Nanobody mutations against a ferritin-like protein from Clostridioides mangenotii

The starting design was a 120-residue nanobody (VHH), set against a largely helical surface of a ferritin-like domain-containing protein from Clostridioides mangenotii. Every structure and outcome here was computed, not measured, with each effect judged by comparing predictions. Numbering runs sequentially along each chain and follows no antibody scheme.

Target sequence: MYEEVYRNPIEQQNTINMIGESIISKEKHLQFFQWLIDHVMISELSPIPSLSLSQAKQVITLLEYIRDEELKHLVLLQNIYYRVTGSYSPLYEGVFYPPDNLVAGLENALMENLESVKKYRLIMNGLSSSSDRDTISSIISDELNHINLYNSLLTKFSNIDQITK

Starting nanobody: EVQLVESGGGLVQAGGSLRLSCAASGFTQDIEITTWYRQAPGKEREWVAAIFKSGKTDYADSVKGRFTISRDNSKNTVYLQMNSLKPEDTAVYYCNVLATRVGRKLRFYWGQGTQVTVSS

Computed backbone of the complex, before any changes:
Amino acid sequence: MYEEVYRNPIEQQNTINMIGESIISKEKHLQFFQWLIDHVMISELSPIPSLSLSQAKQVITLLEYIRDEELKHLVLLQNIYYRVTGSYSPLYEGVFYPPDNLVAGLENALMENLESVKKYRLIMNGLSSSSDRDTISSIISDELNHINLYNSLLTKFSNIDQITK
Amino acid sequence: EVQLVESGGGLVQAGGSLRLSCAASGFTQDIEITTWYRQAPGKEREWVAAIFKSGKTDYADSVKGRFTISRDNSKNTVYLQMNSLKPEDTAVYYCNVLATRVGRKLRFYWGQGTQVTVSS
Repeated sequence: MYEEVYRNPIEQQNTINMIGESIISKEKHLQFFQWLIDHVMISELSPIPSLSLSQAKQVITLLEYIRDEELKHLVLLQNIYYRVTGSYSPLYEGVFYPPDNLVAGLENALMENLESVKKYRLIMNGLSSSSDRDTISSIISDELNHINLYNSLLTKFSNIDQITK
Repeated sequence: EVQLVESGGGLVQAGGSLRLSCAASGFTQDIEITTWYRQAPGKEREWVAAIFKSGKTDYADSVKGRFTISRDNSKNTVYLQMNSLKPEDTAVYYCNVLATRVGRKLRFYWGQGTQVTVSS
């Protein structure tokens, strides 16, 4: 029988790093979604005449829902980070650059969402607290629901593109 | 100069009610989310409920239907109405605020907590 101490302390440090990266990702997504909410009705990238009033309300409602979920996730992740490390993860200090293309911006957010689910599963496996694992599991569930909302948003913008051909 | 002050804790019999307050002062930023946490002796801090700037609310399963979070914008105060209290609700309750500073930078603030004790 081979008994070698596996590098589980390295796994714990990797878990902490991944939580910190997830916090930064949530802060970036919050800036992106708030920018979208502020500009979907008035932006040259998605001019108001291309959206009906009903479509605009649906888009804003979905964006606000996703943003509020991102806020909740940020609070949850920072609390776990604090409990494990004794301090909060540093604030994101990067500059927000709006996307040149709203559809491409949403597609990138969707892809980052899919990657984050994989990262959350790794984080969950690296946490010893059952309460923290349950918290991450709830974030995973929310992220999976957000995939459907991203696709709904992309469909709305794709239909607009077809009309304006 | 930013302060969060929790109040309204105390001793109450099982089945009773309490209302906690989180009074925010000195904030010049938008408060994005206010969250109640609780920590029982020997346990990890637990997320309880949240209220968003939009007015949307969310609750932990363990308190859903018994606790109600609400906000009075004129007093810059968030409340947690706790009904049908159980001994397992005994904890120090903490208020947490995530606020946006000028330029969209985020900052967390914590109160010092208020003790809730539910006797059987």

The nanobody used its framework as well as its loops. Framework residues Tyr37 and Trp47 lay against target Val75 and Asn79, and Lys72 and Leu76, respectively, while Glu44, Arg45 and Trp110 reached target Arg83, Tyr88 and Ser129. CDR2 faced the stretch from target Asp68 to Lys72, Glu32 of CDR1 rested on target Leu71, and Phe108 of CDR3 covered target Val75 and Gln78.

The first design carried K56S in CDR2, and the predicted outcome for binding was essentially no change. Lys56 had formed a salt bridge with target Glu69, whereas serine only grazed target Asp68. That charge pair apparently contributed little, as is common when water competes for both partners. The starting design remained the running best.

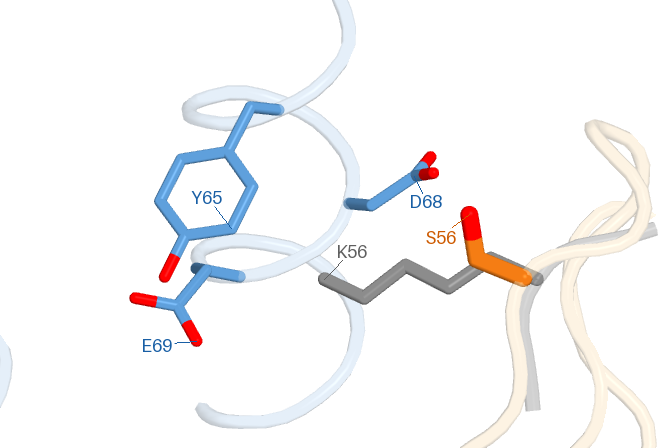
K56S beside target Tyr65, Asp68 and Glu69, with the old side chain gray, the new one orange and the target's residues blue. Dashes in these pictures mark polar contacts in a single prediction; the text counts only contacts that most of the models share.

I'd call F52L, also in CDR2, a heavy loser for predicted binding. Phe52 had lain across target Asp68, Leu71 and Lys72, and with leucine the nanobody could no longer be placed reliably. Leucine is hydrophobic too, which suggests that the broad, flat shape of the ring mattered.

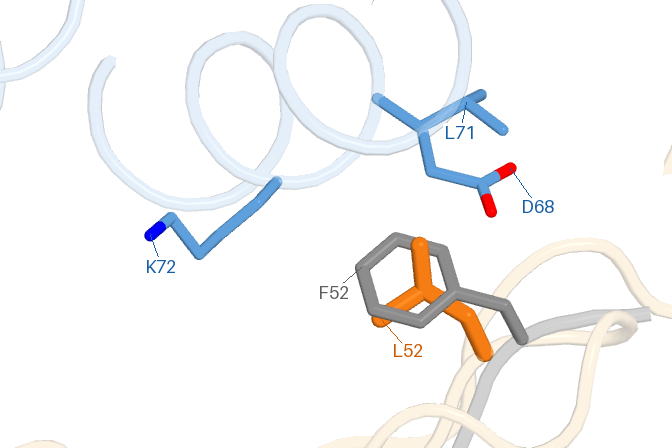
F52L with target Asp68, Leu71 and Lys72.

Next, F52T was modeled together with R104A and F108Y in CDR3, and the set appeared to impair binding severely. The position of the nanobody became uncertain. Arg104 had only brushed target Gln31, Gln34 and Asp38, while both phenylalanines had been well engaged. Losing the ring at 52 could account for the result, though no mutation was isolated.

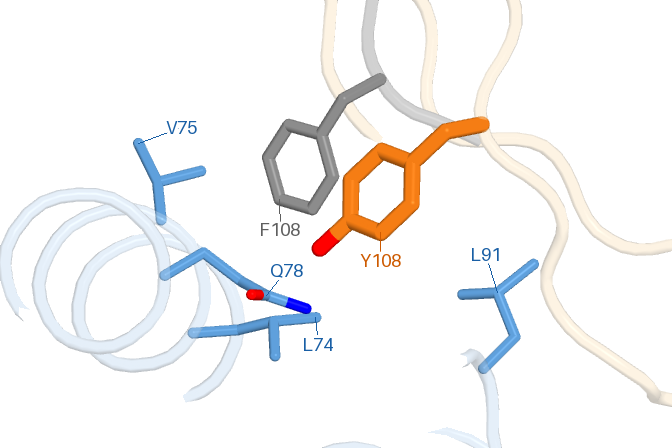
F108Y with target Leu74, Val75, Gln78 and Leu91.

With F108W alone, the predicted affinity for the target fell. Tryptophan kept the contacts of Phe108 with target Val75 and Gln78 and added Leu74. The contacts do not explain the decline, but covering more of the target evidently did not ensure a better fit.

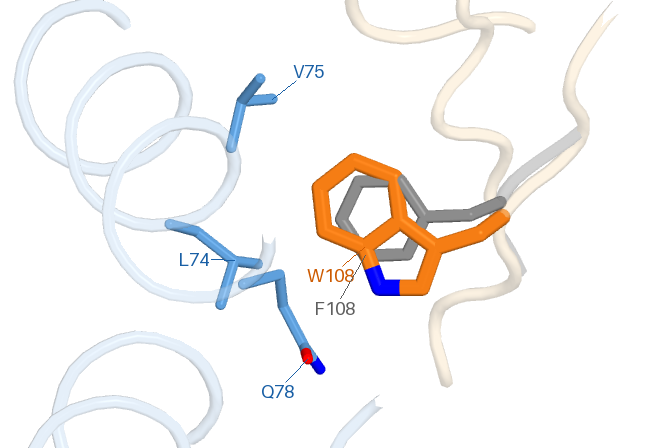
F108W with target Leu74, Val75 and Gln78.

According to the prediction, the F52E variant bound far worse than the running best. No dependable binding geometry emerged. Glutamate removed the ring and would have put a negative charge near target Asp68 and Glu69. Repulsion may have contributed, although the uncharged leucine had also fared very poorly.

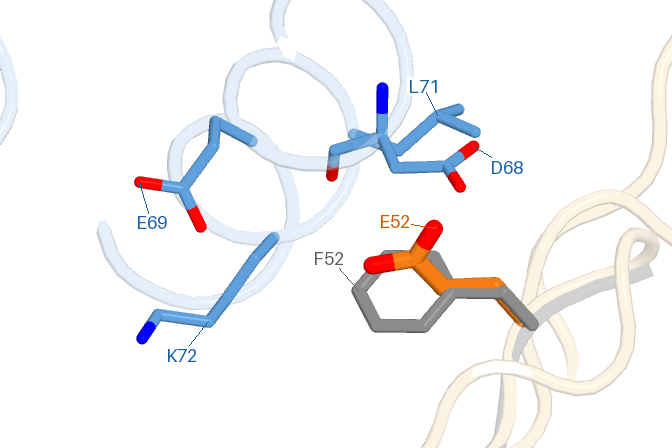
F52E laid onto the earlier design's pose, with target Asp68, Glu69, Leu71 and Lys72.

The computed binding call for T35S in CDR1, combined with N96R and F108Y in CDR3, was a large loss. The model did not settle on a placement. Thr35 and Asn96 had sat at the margin of target Val75, which Phe108 contacted directly. A long, charged arginine might suit that nonpolar spot badly, but any of the mutations could have been responsible.

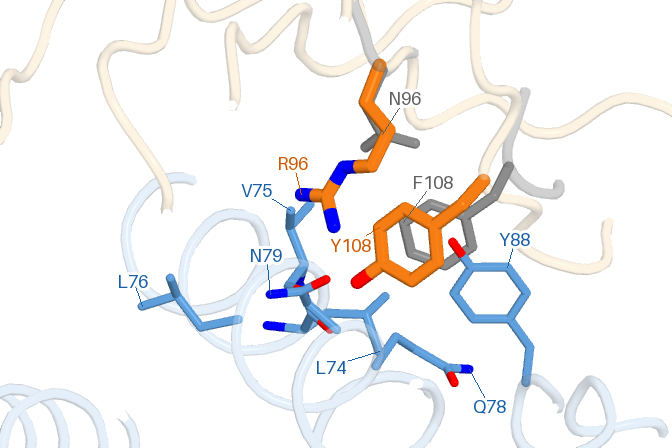
F108Y and N96R laid onto the earlier design's pose, with target Leu74, Val75, Leu76, Gln78, Asn79 and Tyr88.

Another design changed Asn96 alone, as N96W, and predicted binding was about the same. Tryptophan settled against target Val75, Gln78 and Tyr88 and hydrogen-bonded to Tyr88. Meanwhile, binder Phe108 lost Val75 and binder Trp110 lost its own bond to Tyr88. The new ring seems to have taken over its neighbors' contacts for no net benefit, and the mutation was not kept.

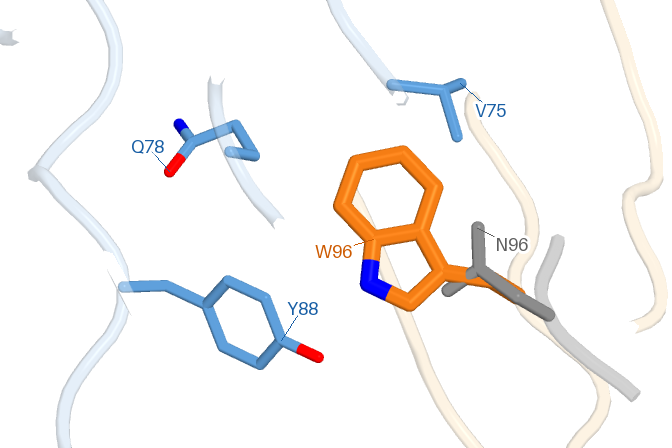
N96W with target Val75, Gln78 and Tyr88.

I'd rate F52L with the CDR3 mutations L98Q and F108W a major loser in predicted binding. The complex had no trustworthy arrangement. Leu98 had lightly touched target Leu71, Leu74 and Val75, a greasy setting for a polar glutamine. Both other mutations had already hurt on their own, however, so little could be learned about position 98.

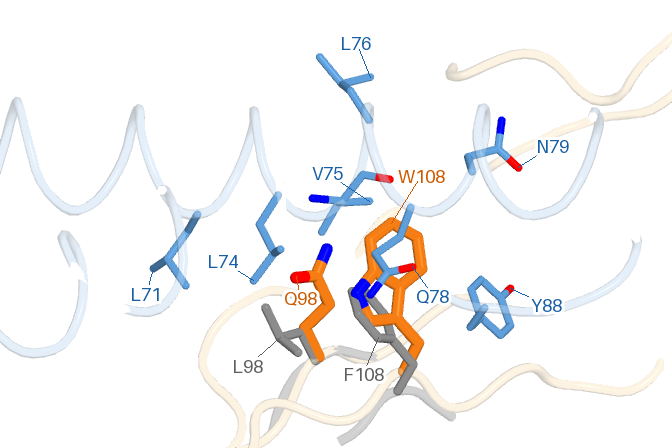
F108W and L98Q laid onto the earlier design's pose, with target Leu71, Leu74, Val75, Gln78 and their neighbors.

When F52S was modeled, it appeared to weaken binding greatly. Serine is much too small to span target Asp68, Leu71 and Lys72, and the docking again became uncertain. Hydrophobic, acidic and small polar replacements had now all fared alike, pointing to the missing aromatic ring as the shared cause. The starting design was still the running best.

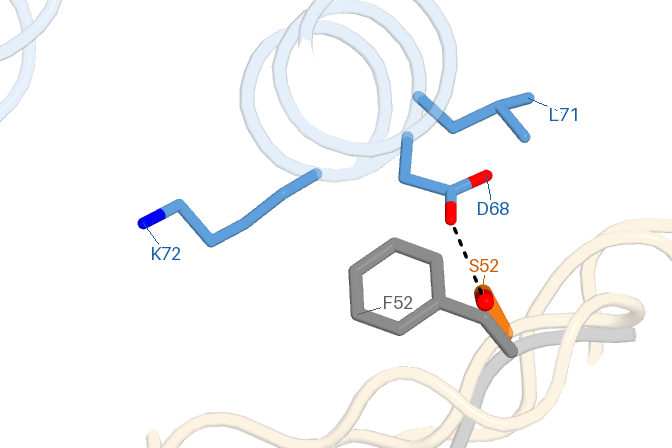
F52S with target Asp68, Leu71 and Lys72.

With R104Y in CDR3, predicted affinity rose. Where arginine had skimmed the surface, tyrosine nestled against target Gln31, Gln34, Trp35 and Phe96 and hydrogen-bonded to Asp38. Elsewhere, binder Leu106 reached target Leu30, Phe108 reached target Leu74, and Arg45 gained a hydrogen bond to target Tyr88. A rigid ring with a polar tip probably suited this mixed aromatic and polar patch and helped seat the loop. This design became the running best.

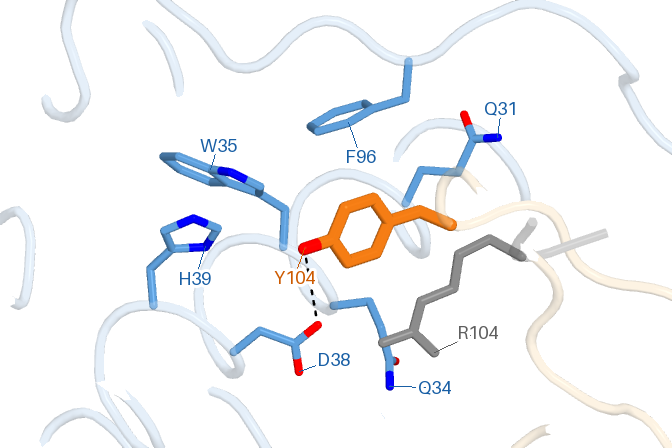
R104Y with target Gln31, Gln34, Trp35, Asp38, His39 and Phe96.

Adding I33F in CDR1 gave a variant predicted to bind far worse than the running best. Ile33 had made only glancing contact with target Leu71, Lys72 and Val75, and phenylalanine pressed on the last two. Binder Tyr37 exchanged a hydrogen bond to the backbone of target Val75 for one to Asn79. The larger ring may have nudged the framework out of its preferred position.

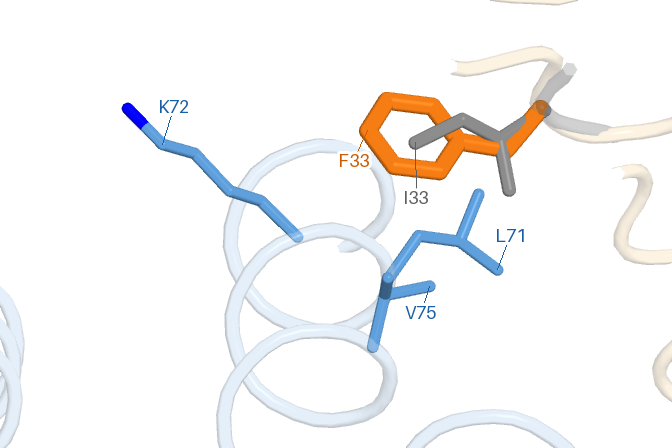
I33F with target Leu71, Lys72 and Val75.

For S54T in CDR2, the computed call was a gain in binding. Threonine preserved the serine's hydrogen bond to target Asp68 and added contact with target Glu64. Its extra methyl group likely supplied some packing while the hydroxyl kept its job. The mutation joined R104Y in the running best.

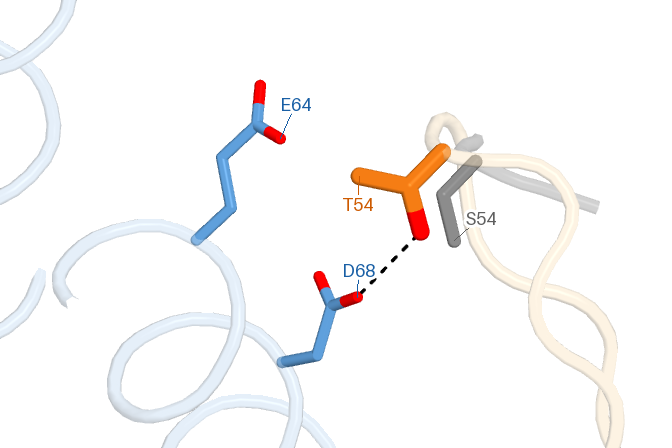
S54T with target Glu64 and Asp68.

The next design combined I33L, the reversion T54S and L106V in CDR3, and the predicted outcome was a steep decline. Ile33 by now rested on target Leu71 and Val75, but leucine kept only Leu71. Ser54 gave up Glu64 and the bond to Asp68, and Val106 traded target Leu30 for Glu27 and Leu74. Binder Phe52 also lost target Lys72, although Leu98 gained Val75. The reversion undid a known improvement, but the share of each mutation remained unclear.

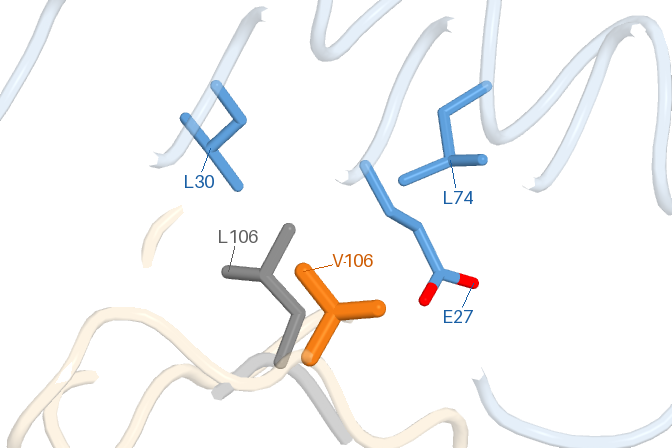
L106V with target Glu27, Leu30 and Leu74.

I'd call F52Y and K56R in CDR2, together with K105R in CDR3, a winner for predicted binding. Tyr52 retained a ring against target Asp68 and Lys72, though it no longer packed against Leu71. Both lysines had been only loosely engaged in the running best. Arg56 formed a salt bridge with target Glu69, and Arg105 lay along target Glu93, making a salt bridge and a hydrogen bond to its backbone. Arginine's reach and multiple hydrogen-bond donors plausibly suited these acidic sites, but no single mutation could be credited. All three were carried forward.

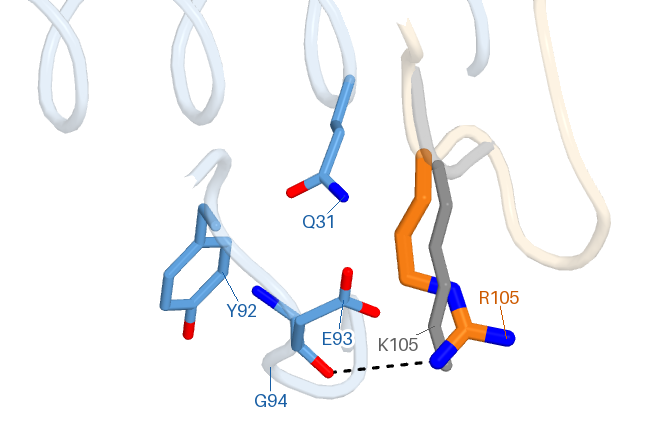
K105R with target Gln31, Tyr92, Glu93 and Gly94.

I33F was modeled again on this new running best, and it appeared to impair binding. Phenylalanine touched target Leu71 and Val75 just as isoleucine had. Around it, binder Thr35 and Tyr37 lost target Val75, Glu44 lost its hydrogen bond to target Ser129, and Arg56 came near the like charge of target Lys72. Binder Tyr104 gained a backbone hydrogen bond with target Gln31, but on balance the added bulk again seemed to disturb neighboring contacts.

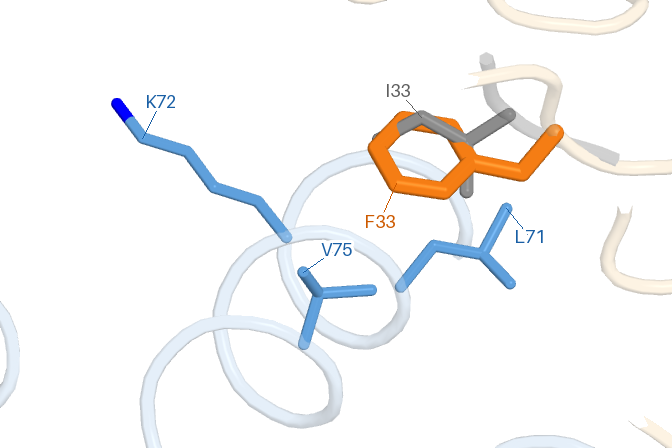
I33F with target Leu71, Lys72 and Val75.

With K53L in CDR2 and G103Y and R105S in CDR3, predicted affinity fell sharply. Leu53 removed a like-charge pairing with target Arg67 but found no lasting contact, and Tyr103 and Ser105 merely brushed target Gln31. The whole grip of Arg105 on target Glu93 was gone. That was the most visible cost, although replacing a flexible glycine could also have strained the loop.

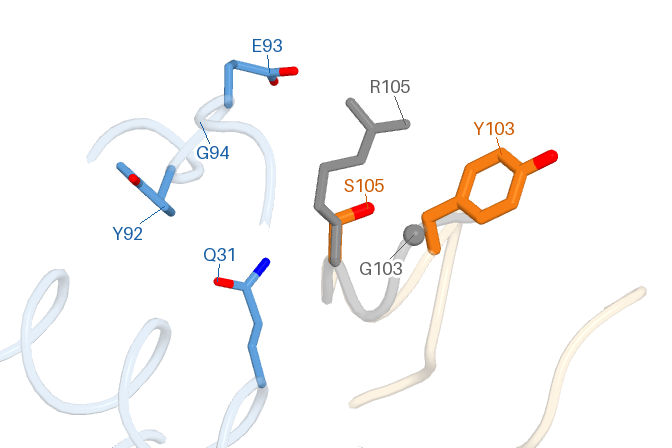
R105S and G103Y with target Gln31, Tyr92, Glu93 and Gly94.

The variant with T28I and I33F in CDR1 plus F108Y was predicted to bind worse than the running best. Neither residue at position 28 engaged the target consistently. Tyr108 hydrogen-bonded to target Glu27 and kept Leu74, Gln78 and Leu91, but let go of Val75. Binder Thr35, Tyr37 and Glu44 lost the same contacts as with I33F alone, so that mutation may explain the decline. The effect of F108Y by itself stayed unknown.

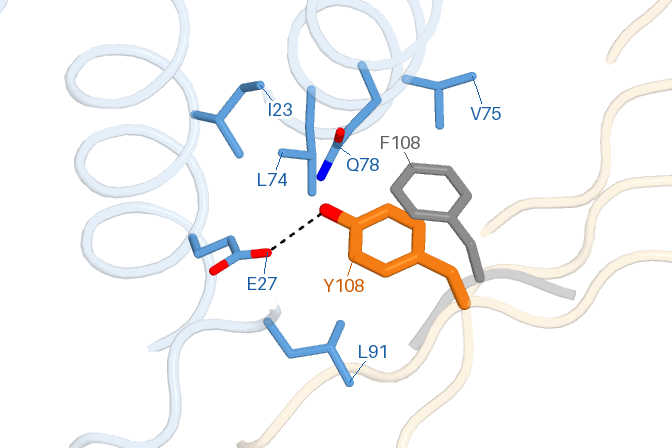
F108Y with target Ile23, Glu27, Leu74, Val75, Gln78 and Leu91.

For T54I, the computed binding call was a large loss. Isoleucine still touched target Glu64 and Asp68 but could not hydrogen-bond to Asp68. Binder Thr35, Glu44 and Leu98 also lost their contacts with target Val75, Ser129 and Leu74, respectively. Since serine and threonine both offer a hydroxyl, that group seems to be what this acidic site required.

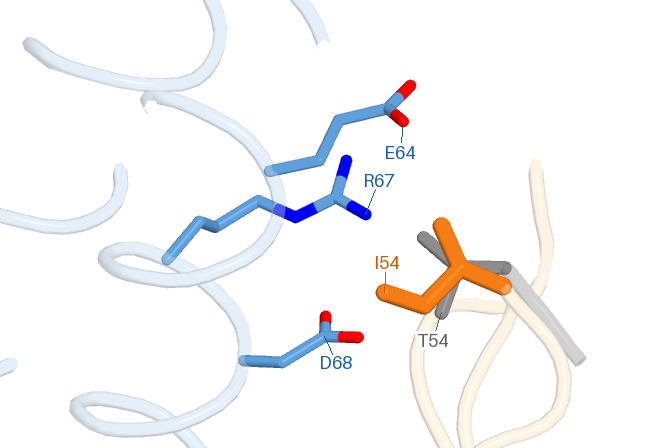
T54I with target Glu64, Arg67 and Asp68.

The best design overall carried F52Y, S54T, K56R, R104Y and K105R. It was predicted to bind far better than the starting nanobody, and its interface was modeled with confidence.

Final nanobody: EVQLVESGGGLVQAGGSLRLSCAASGFTQDIEITTWYRQAPGKEREWVAAIYKTGRTDYADSVKGRFTISRDNSKNTVYLQMNSLKPEDTAVYYCNVLATRVGYRLRFYWGQGTQVTVSS

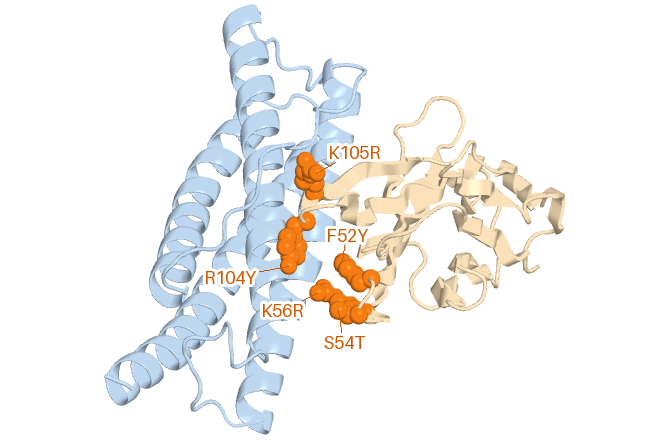
The whole final complex, with the target pale blue, the binder pale orange and the side chains that differ from the start as orange spheres.

For this target, the predictions favor a close-fitting nonpolar center with polar contacts around it. Target Leu71, Leu74 and Val75 formed that center, met by binder Ile33, Thr35, Tyr37, Leu98 and Phe108. Framework Trp47, Glu44, Arg45 and Trp110 extended the interface but were never varied. In CDR2, the predictions favor an aromatic ring at 52 over target Asp68 and Lys72, and a small hydroxyl-bearing residue at 54, preferably threonine, for Asp68. In CDR3, they favor tyrosine at 104 against target Trp35 and Asp38. Arginine at 105 for target Glu93 and at 56 for target Glu69 belonged to the best design, but neither was tested alone, and the original salt bridge at 56 had seemed dispensable.

The predictions argue against a nonaromatic residue at 52, isoleucine in place of the hydroxyl-bearing residue at 54, and bigger side chains around target Val75, where added bulk hurt at 33 and 108 and brought nothing at 96.